Mutating a nanobody against a Bacillales thioredoxin

The target is thioredoxin from Bacillales: MIEWTKEEFNDFLKSQSTGLAYFYTPLCGTCAMASKMLEVTEAVMPELKIAKIDLNYIPELALKFKVMSVPCLVFIKEGEVKEMIYAFRSVPYLLTKVREFFA

The starting binder is a 121-residue nanobody: QVQLVESGGALVQPGGSLRLSCAASGFMSEKDPYRWYRQAPGKEREWVAGIMELVDLIKYEDSVKGRFTISRDDARNTVYLQMNSLKPEDTAVYYCAKLEILPTLEVKEYWGQGTQVTVSS

Modelled complex:
Amino acid sequence: MIEWTKEEFNDFLKSQSTGLAYFYTPLCGTCAMASKMLEVTEAVMPELKIAKIDLNYIPELALKFKVMSVPCLVFIKEGEVKEMIYAFRSVPYLLTKVREFFA
Amino acid sequence: QVQLVESGGALVQPGGSLRLSCAASGFMSEKDPYRWYRQAPGKEREWVAGIMELVDLIKYEDSVKGRFTISRDDARNTVYLQMNSLKPEDTAVYYCAKLEILPTLEVKEYWGQGTQVTVSS
């Protein structure tokens, strides 16, 4: 996963890009496991790049998208949030979600 | 000990076809991804195609879409790469790889030794 700045993520939205964003904070107890699941997901799908964003640097974005908790995986199509998931469950679950989103 | 052995590489004319095989020494789990990579002289190794049966995932690198097909035969413990409409740009050593995802979420990679494909007039 690639760490993005607030500016990089805002540019992604303005350009109406499609992709996945992972919201976390350093003090999140469950985010370590969530991060590891997403890294395995990227390893299985080498063309997939997930943006990693520390919500402490973009608190206004958490309000705008109504992010209820971290970890949070956000599915964005053409600059629009299509789905947010908070329970990552398993690597096969994540792979299925990603495959369906890009299908 | 997992071993992968590629075969089927040959010299072929442009527009020709080849089928590469990757024989696995043991049981092929549907939860383990299998992939093809290639490396042309003086270039970095690049991903070509991948298959993971557990989640019905089949993917191709853009330059091979519509020309290459990845498949597997569980009865023979073999992964295939059918290559059609071959071009000189497809000339490379082709490698089979397997990912093993451990319960700890560590990923182990297993690689074959490669098979040479040459597309030339």

The site joins two helical stretches of the target, one bearing K36, M37, V40, A43 and V44 and the other P92, L95 and R99, with the loop residues M45, P46 and E47. Residues are numbered sequentially along each chain, not by an antibody scheme. Each candidate is made from and compared with the baseline, the best design so far. All structures and outcomes here are computed predictions, untested by experiment.

1. With P33V and R35Y, the binder is expected to bind far less tightly. In the baseline's CDR1, P33 rests on target V44 and R35 hydrogen-bonds to the backbone of target A43. The candidate has no reliable pose, so contacts cannot show which mutation is responsible.

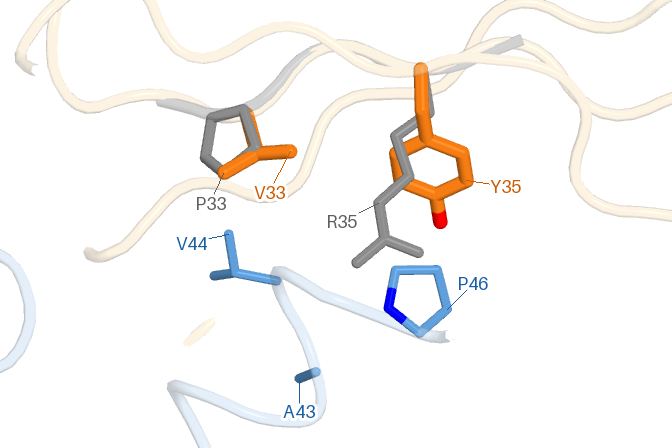
R35Y and P33V are laid onto the baseline pose, with old side chains gray, new ones orange and target A43, V44 and P46 blue. These views use one predicted model apiece and draw its polar contacts as dashes; only those that persist from model to model count as bonds in the text.

2. Built from the baseline, the V107L and E109R candidate is predicted to be neither stronger nor weaker. In CDR3, leucine covers target V40 as valine does, while R109 grazes target A43 where glutamate has no lasting partner. Neither mutation is kept.

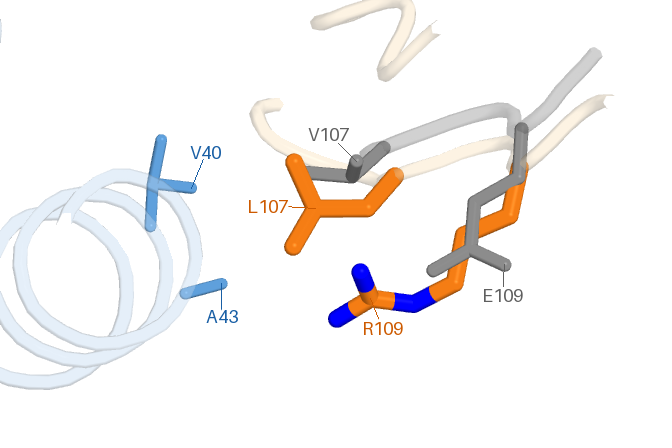
V107L and E109R appear beside target V40 and A43.

3. The V55A and L105N candidate looks like a much worse binder in the prediction. Baseline V55, in CDR2, lies against target P92 and L95, and L105, in CDR3, against target K36 and M37. The candidate cannot be placed confidently, but shrinking one side chain and making the other polar plausibly weakens both hydrophobic contacts.

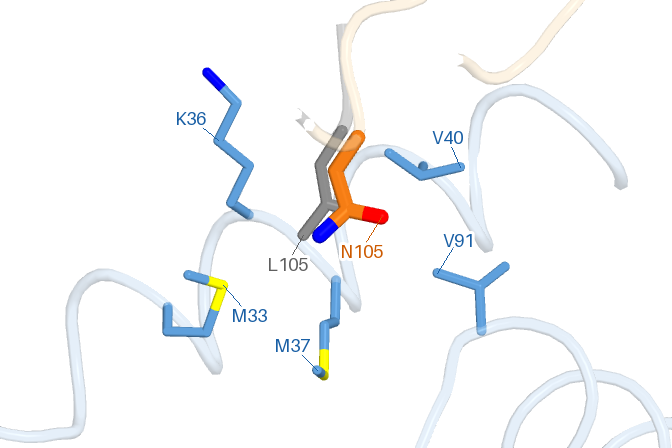
L105N is overlaid on the baseline pose near target K36, M37 and V40.

4. Introduced together, L99M and L105Y are a neutral change for predicted binding. In CDR3, M99 settles against target A43 and V44, which leucine only brushes. Y105 keeps target K36 and M37 and adds M33 and V91. The wider contact brings no evident gain, and the baseline stays.

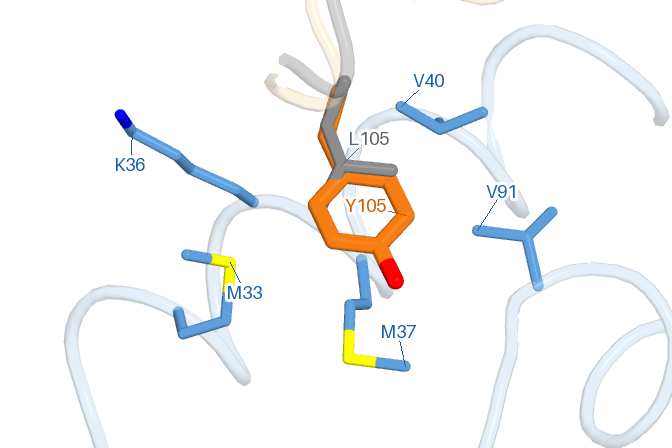
L105Y is shown with target M33, K36, M37 and V91.

5. For L99V and E106Y, the computed effect on binding is strongly unfavorable. Baseline L99 only skims target A43 and V44, and E106, also in CDR3, skims target K36. No dependable pose emerges, and such light contacts do not explain the loss.

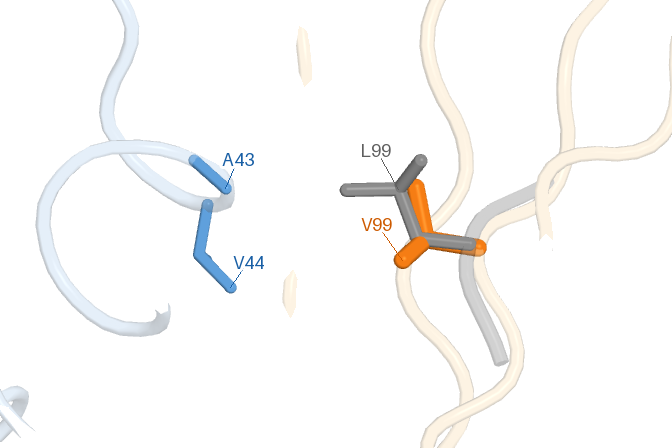
L99V is laid onto the baseline pose beside target A43 and V44.

6. The P33S and L54T candidate is predicted to bind far less avidly than the baseline. Binder P33 meets target V44, and L54, in CDR2, meets target P92. Both replacements bring hydroxyl groups to nonpolar contacts, a possible cost, though the new pose is too uncertain to tell.

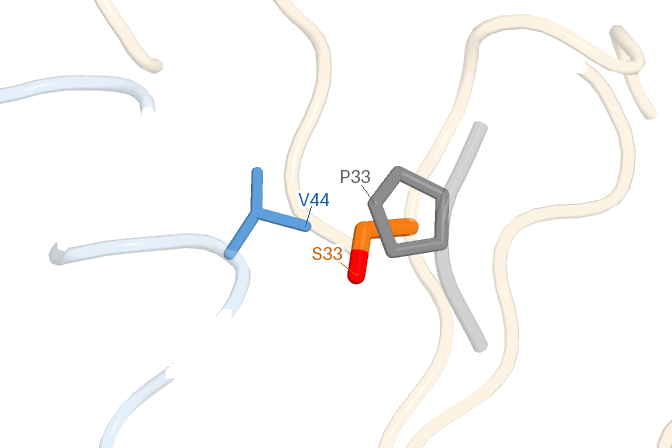
P33S is shown with target V44.

7. With L57V and L105R, binding is expected to be much weaker. Baseline L57, in CDR2, lies against target M45 and R99, and L105 against target K36 and M37. The candidate has no trustworthy pose. Valine may be too short, or arginine may be repelled by target K36.

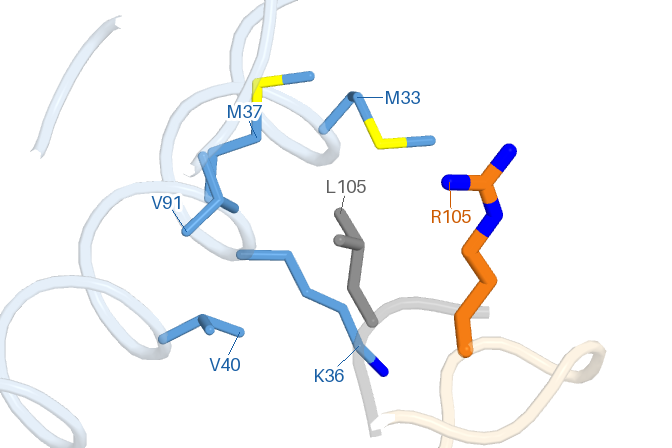
L105R is overlaid on the baseline pose near target K36, M37 and V40.

8. The candidate carrying E106D and K108R is modelled as neither the stronger nor the weaker binder. D106 forms a salt bridge with target K36, which glutamate hardly reaches, while CDR3 position 108 stays without a stable partner. Competition from water may offset the new bridge. The baseline is unchanged.

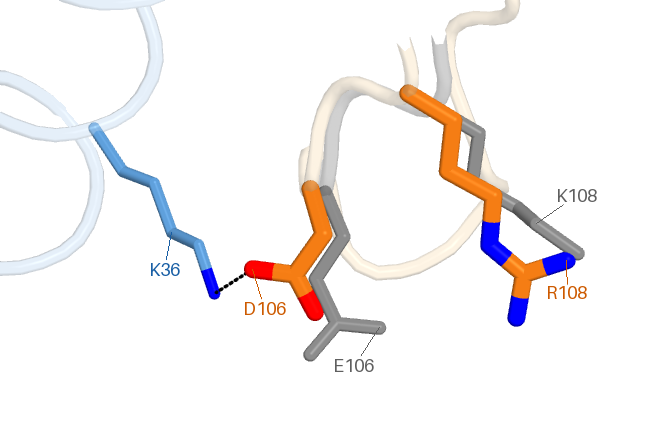
E106D and K108R appear with target K36.

9. The R35Y and V107L candidate looks like a far better binder in the prediction and becomes the baseline. Y35 trades arginine's hydrogen bond to the backbone of target A43 for one to that of V44, and lies against target V44 and P46. L107 stays on target V40, and binder L99 now presses on target A43. An aromatic ring plausibly suits this nonpolar patch, although neither mutation is tested alone. Since candidate 1 also carries Y35, suspicion there shifts toward P33V.

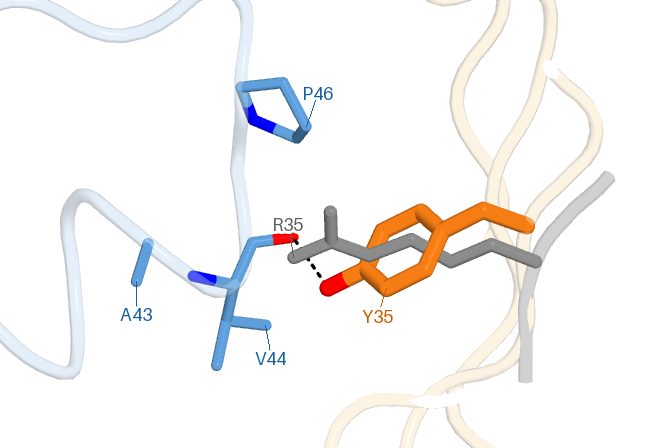
R35Y is shown with target A43, V44 and P46.

10. Introduced into this new baseline, V55E and L105Y are a large setback for predicted binding. Binder V55 contacts target P92 and L95, and L105 target K36 and M37, but their replacements cannot be placed reliably. Because candidate 4 tolerates Y105, the likelier cause is glutamate's charge against a hydrophobic surface.

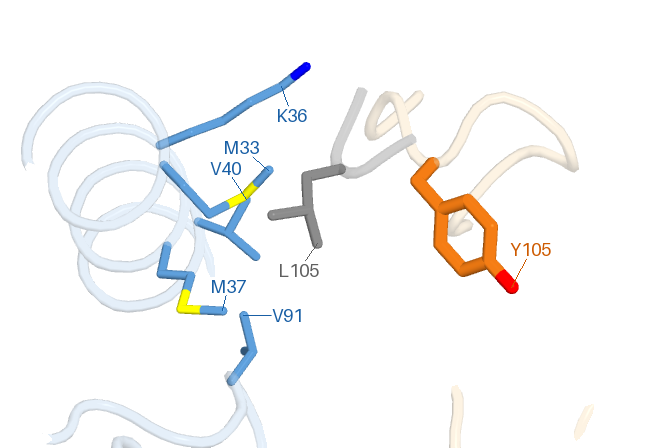
L105Y is laid onto the baseline pose near target M33, K36, M37 and V91.

11. The computed effect of V55M and L105V is strongly unfavorable. The same two contact patches are involved, and again no convincing pose emerges. Both replacements are nonpolar, which suggests that shape matters as well as hydrophobicity at one or both positions.

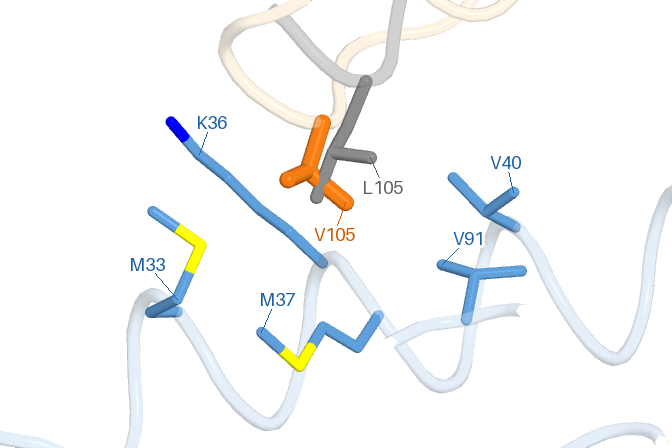
L105V appears with target K36, M37 and V40.

12. The E53K and E109R candidate is predicted to bind more avidly and becomes the baseline. CDR2 position 53 has no lasting target contact before or after, and R109 adds only a glancing touch on target A43. Contacts therefore explain little. Replacing two negative charges with positive ones may improve longer-range electrostatics, although E109R brings no evident gain in candidate 2.

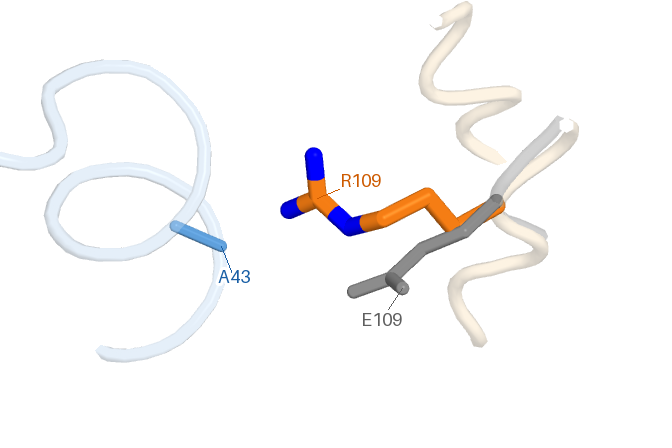
E109R is shown with target A43.

13. With L105Y and L107F, the binder is expected to bind about as tightly as before. Y105 adds target M33 and V91 to leucine's contacts with K36, M37 and V40. F107 extends from target V40 to E39 and A43, and binder R109 gains a hydrogen bond to the backbone of target A43. Again, more contact yields no clear advantage, so both leucines stay.

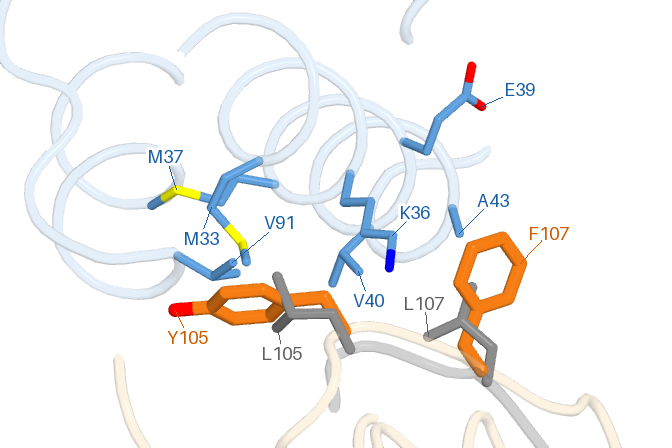
L105Y and L107F appear with target M33, K36, M37, E39, V40, A43 and V91.

14. Built with L57D and T104Y, this candidate is predicted to be much the weaker binder. D57 keeps leucine's contact with target R99 but loses M45. Nearby, binder M52 shifts from target L95 to V44, and binder V55 leaves target P92. In CDR3, Y104 makes a backbone hydrogen bond to target K36, which threonine only grazes, and E106 gains a salt bridge to the same lysine. Disrupted CDR2 packing seems to outweigh these polar gains.

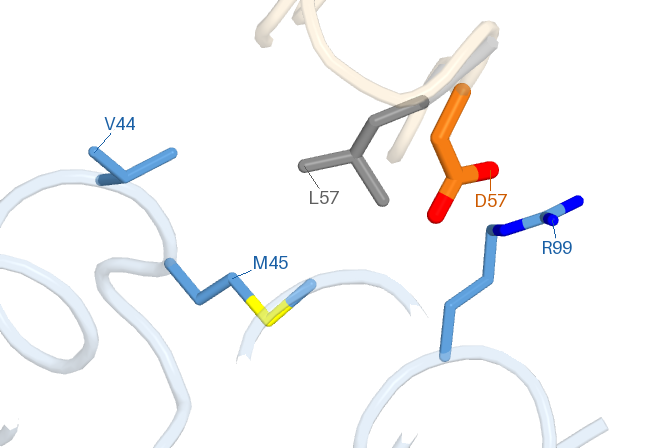
L57D is shown with target V44, M45 and R99.

15. The S29D and Y35R candidate looks far worse than the baseline in the prediction. CDR1 position 29 has no stable target contact either way. R35 hydrogen-bonds to the backbones of target A43 and V44 and still lies against V44 and P46, but binder L99 loses its packing on target A43. Tyrosine may support the surrounding fit better, though an effect of D29 cannot be excluded.

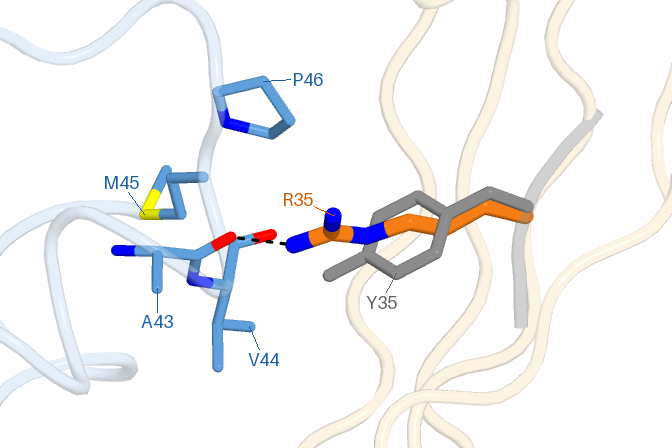
Y35R appears with target A43, V44, M45 and P46.

16. Introduced together, P33V and Y35R are a large setback for modelled binding. V33 touches target V44 as proline does. R35 hydrogen-bonds to the backbones of target A43 and V44 but lacks tyrosine's packing on V44 and P46. Taken with candidate 15, this suggests that an extra hydrogen bond does not replace the ring.

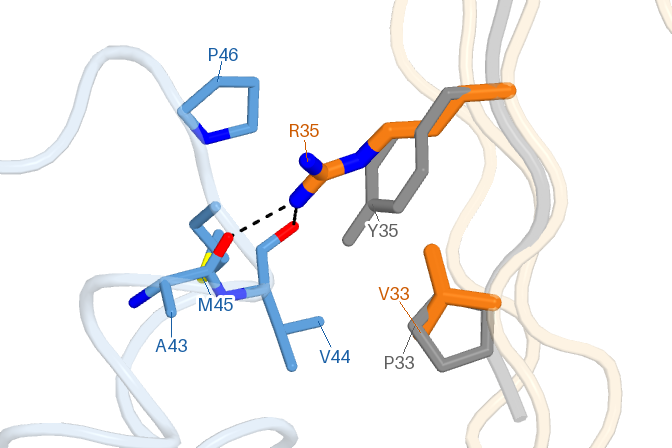
Y35R and P33V are shown with target A43, V44, M45 and P46.

The best design is candidate 12, which carries R35Y, E53K, V107L and E109R. It is predicted to bind far better than the starting nanobody, with moderate confidence in the modelled interface.

Its sequence is: QVQLVESGGALVQPGGSLRLSCAASGFMSEKDPYYWYRQAPGKEREWVAGIMKLVDLIKYEDSVKGRFTISRDDARNTVYLQMNSLKPEDTAVYYCAKLEILPTLELKRYWGQGTQVTVSS

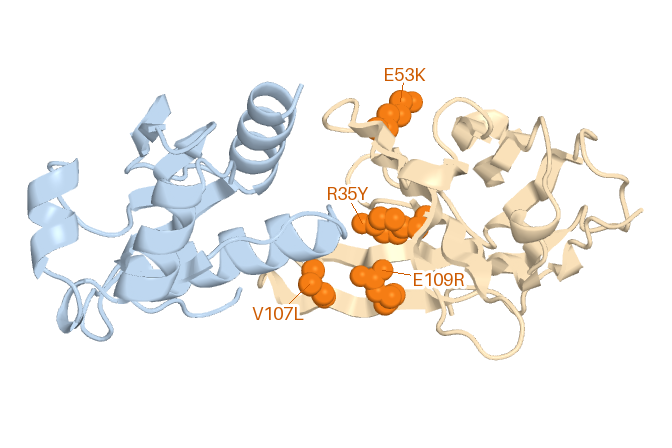
The final complex shows the target in pale blue and the binder in pale orange, with side chains that differ from the start as orange spheres.

For this target, the predictions favor a closely fitted, mostly hydrophobic surface. At binder position 35 they prefer tyrosine to arginine, with a hydrogen bond to the backbone of target V44 and the ring against V44 and P46. Beside it, they favor keeping binder P33. In CDR2, the nonpolar M52, L54, V55 and L57 cover target P92, L95, M45 and R99, while K59 pairs with target E47 and framework W47 rests on target P46 and E47. In CDR3, L99, I101, L105 and L107 follow the target helix from K36 to V44. Tyrosine at 105 and phenylalanine at 107 are tolerated without clear gain, and positive charges at binder positions 53 and 109 are favored as a pair.

The predictions disfavor candidates that put small polar or charged side chains at binder positions 33, 54, 55, 57 or 105, shorten the leucines at 57, 99 or 105, or replace V55 even with methionine. Because every mutation comes paired with another, these preferences are inferences. Added contacts or a new salt bridge alone are no assurance of better predicted binding.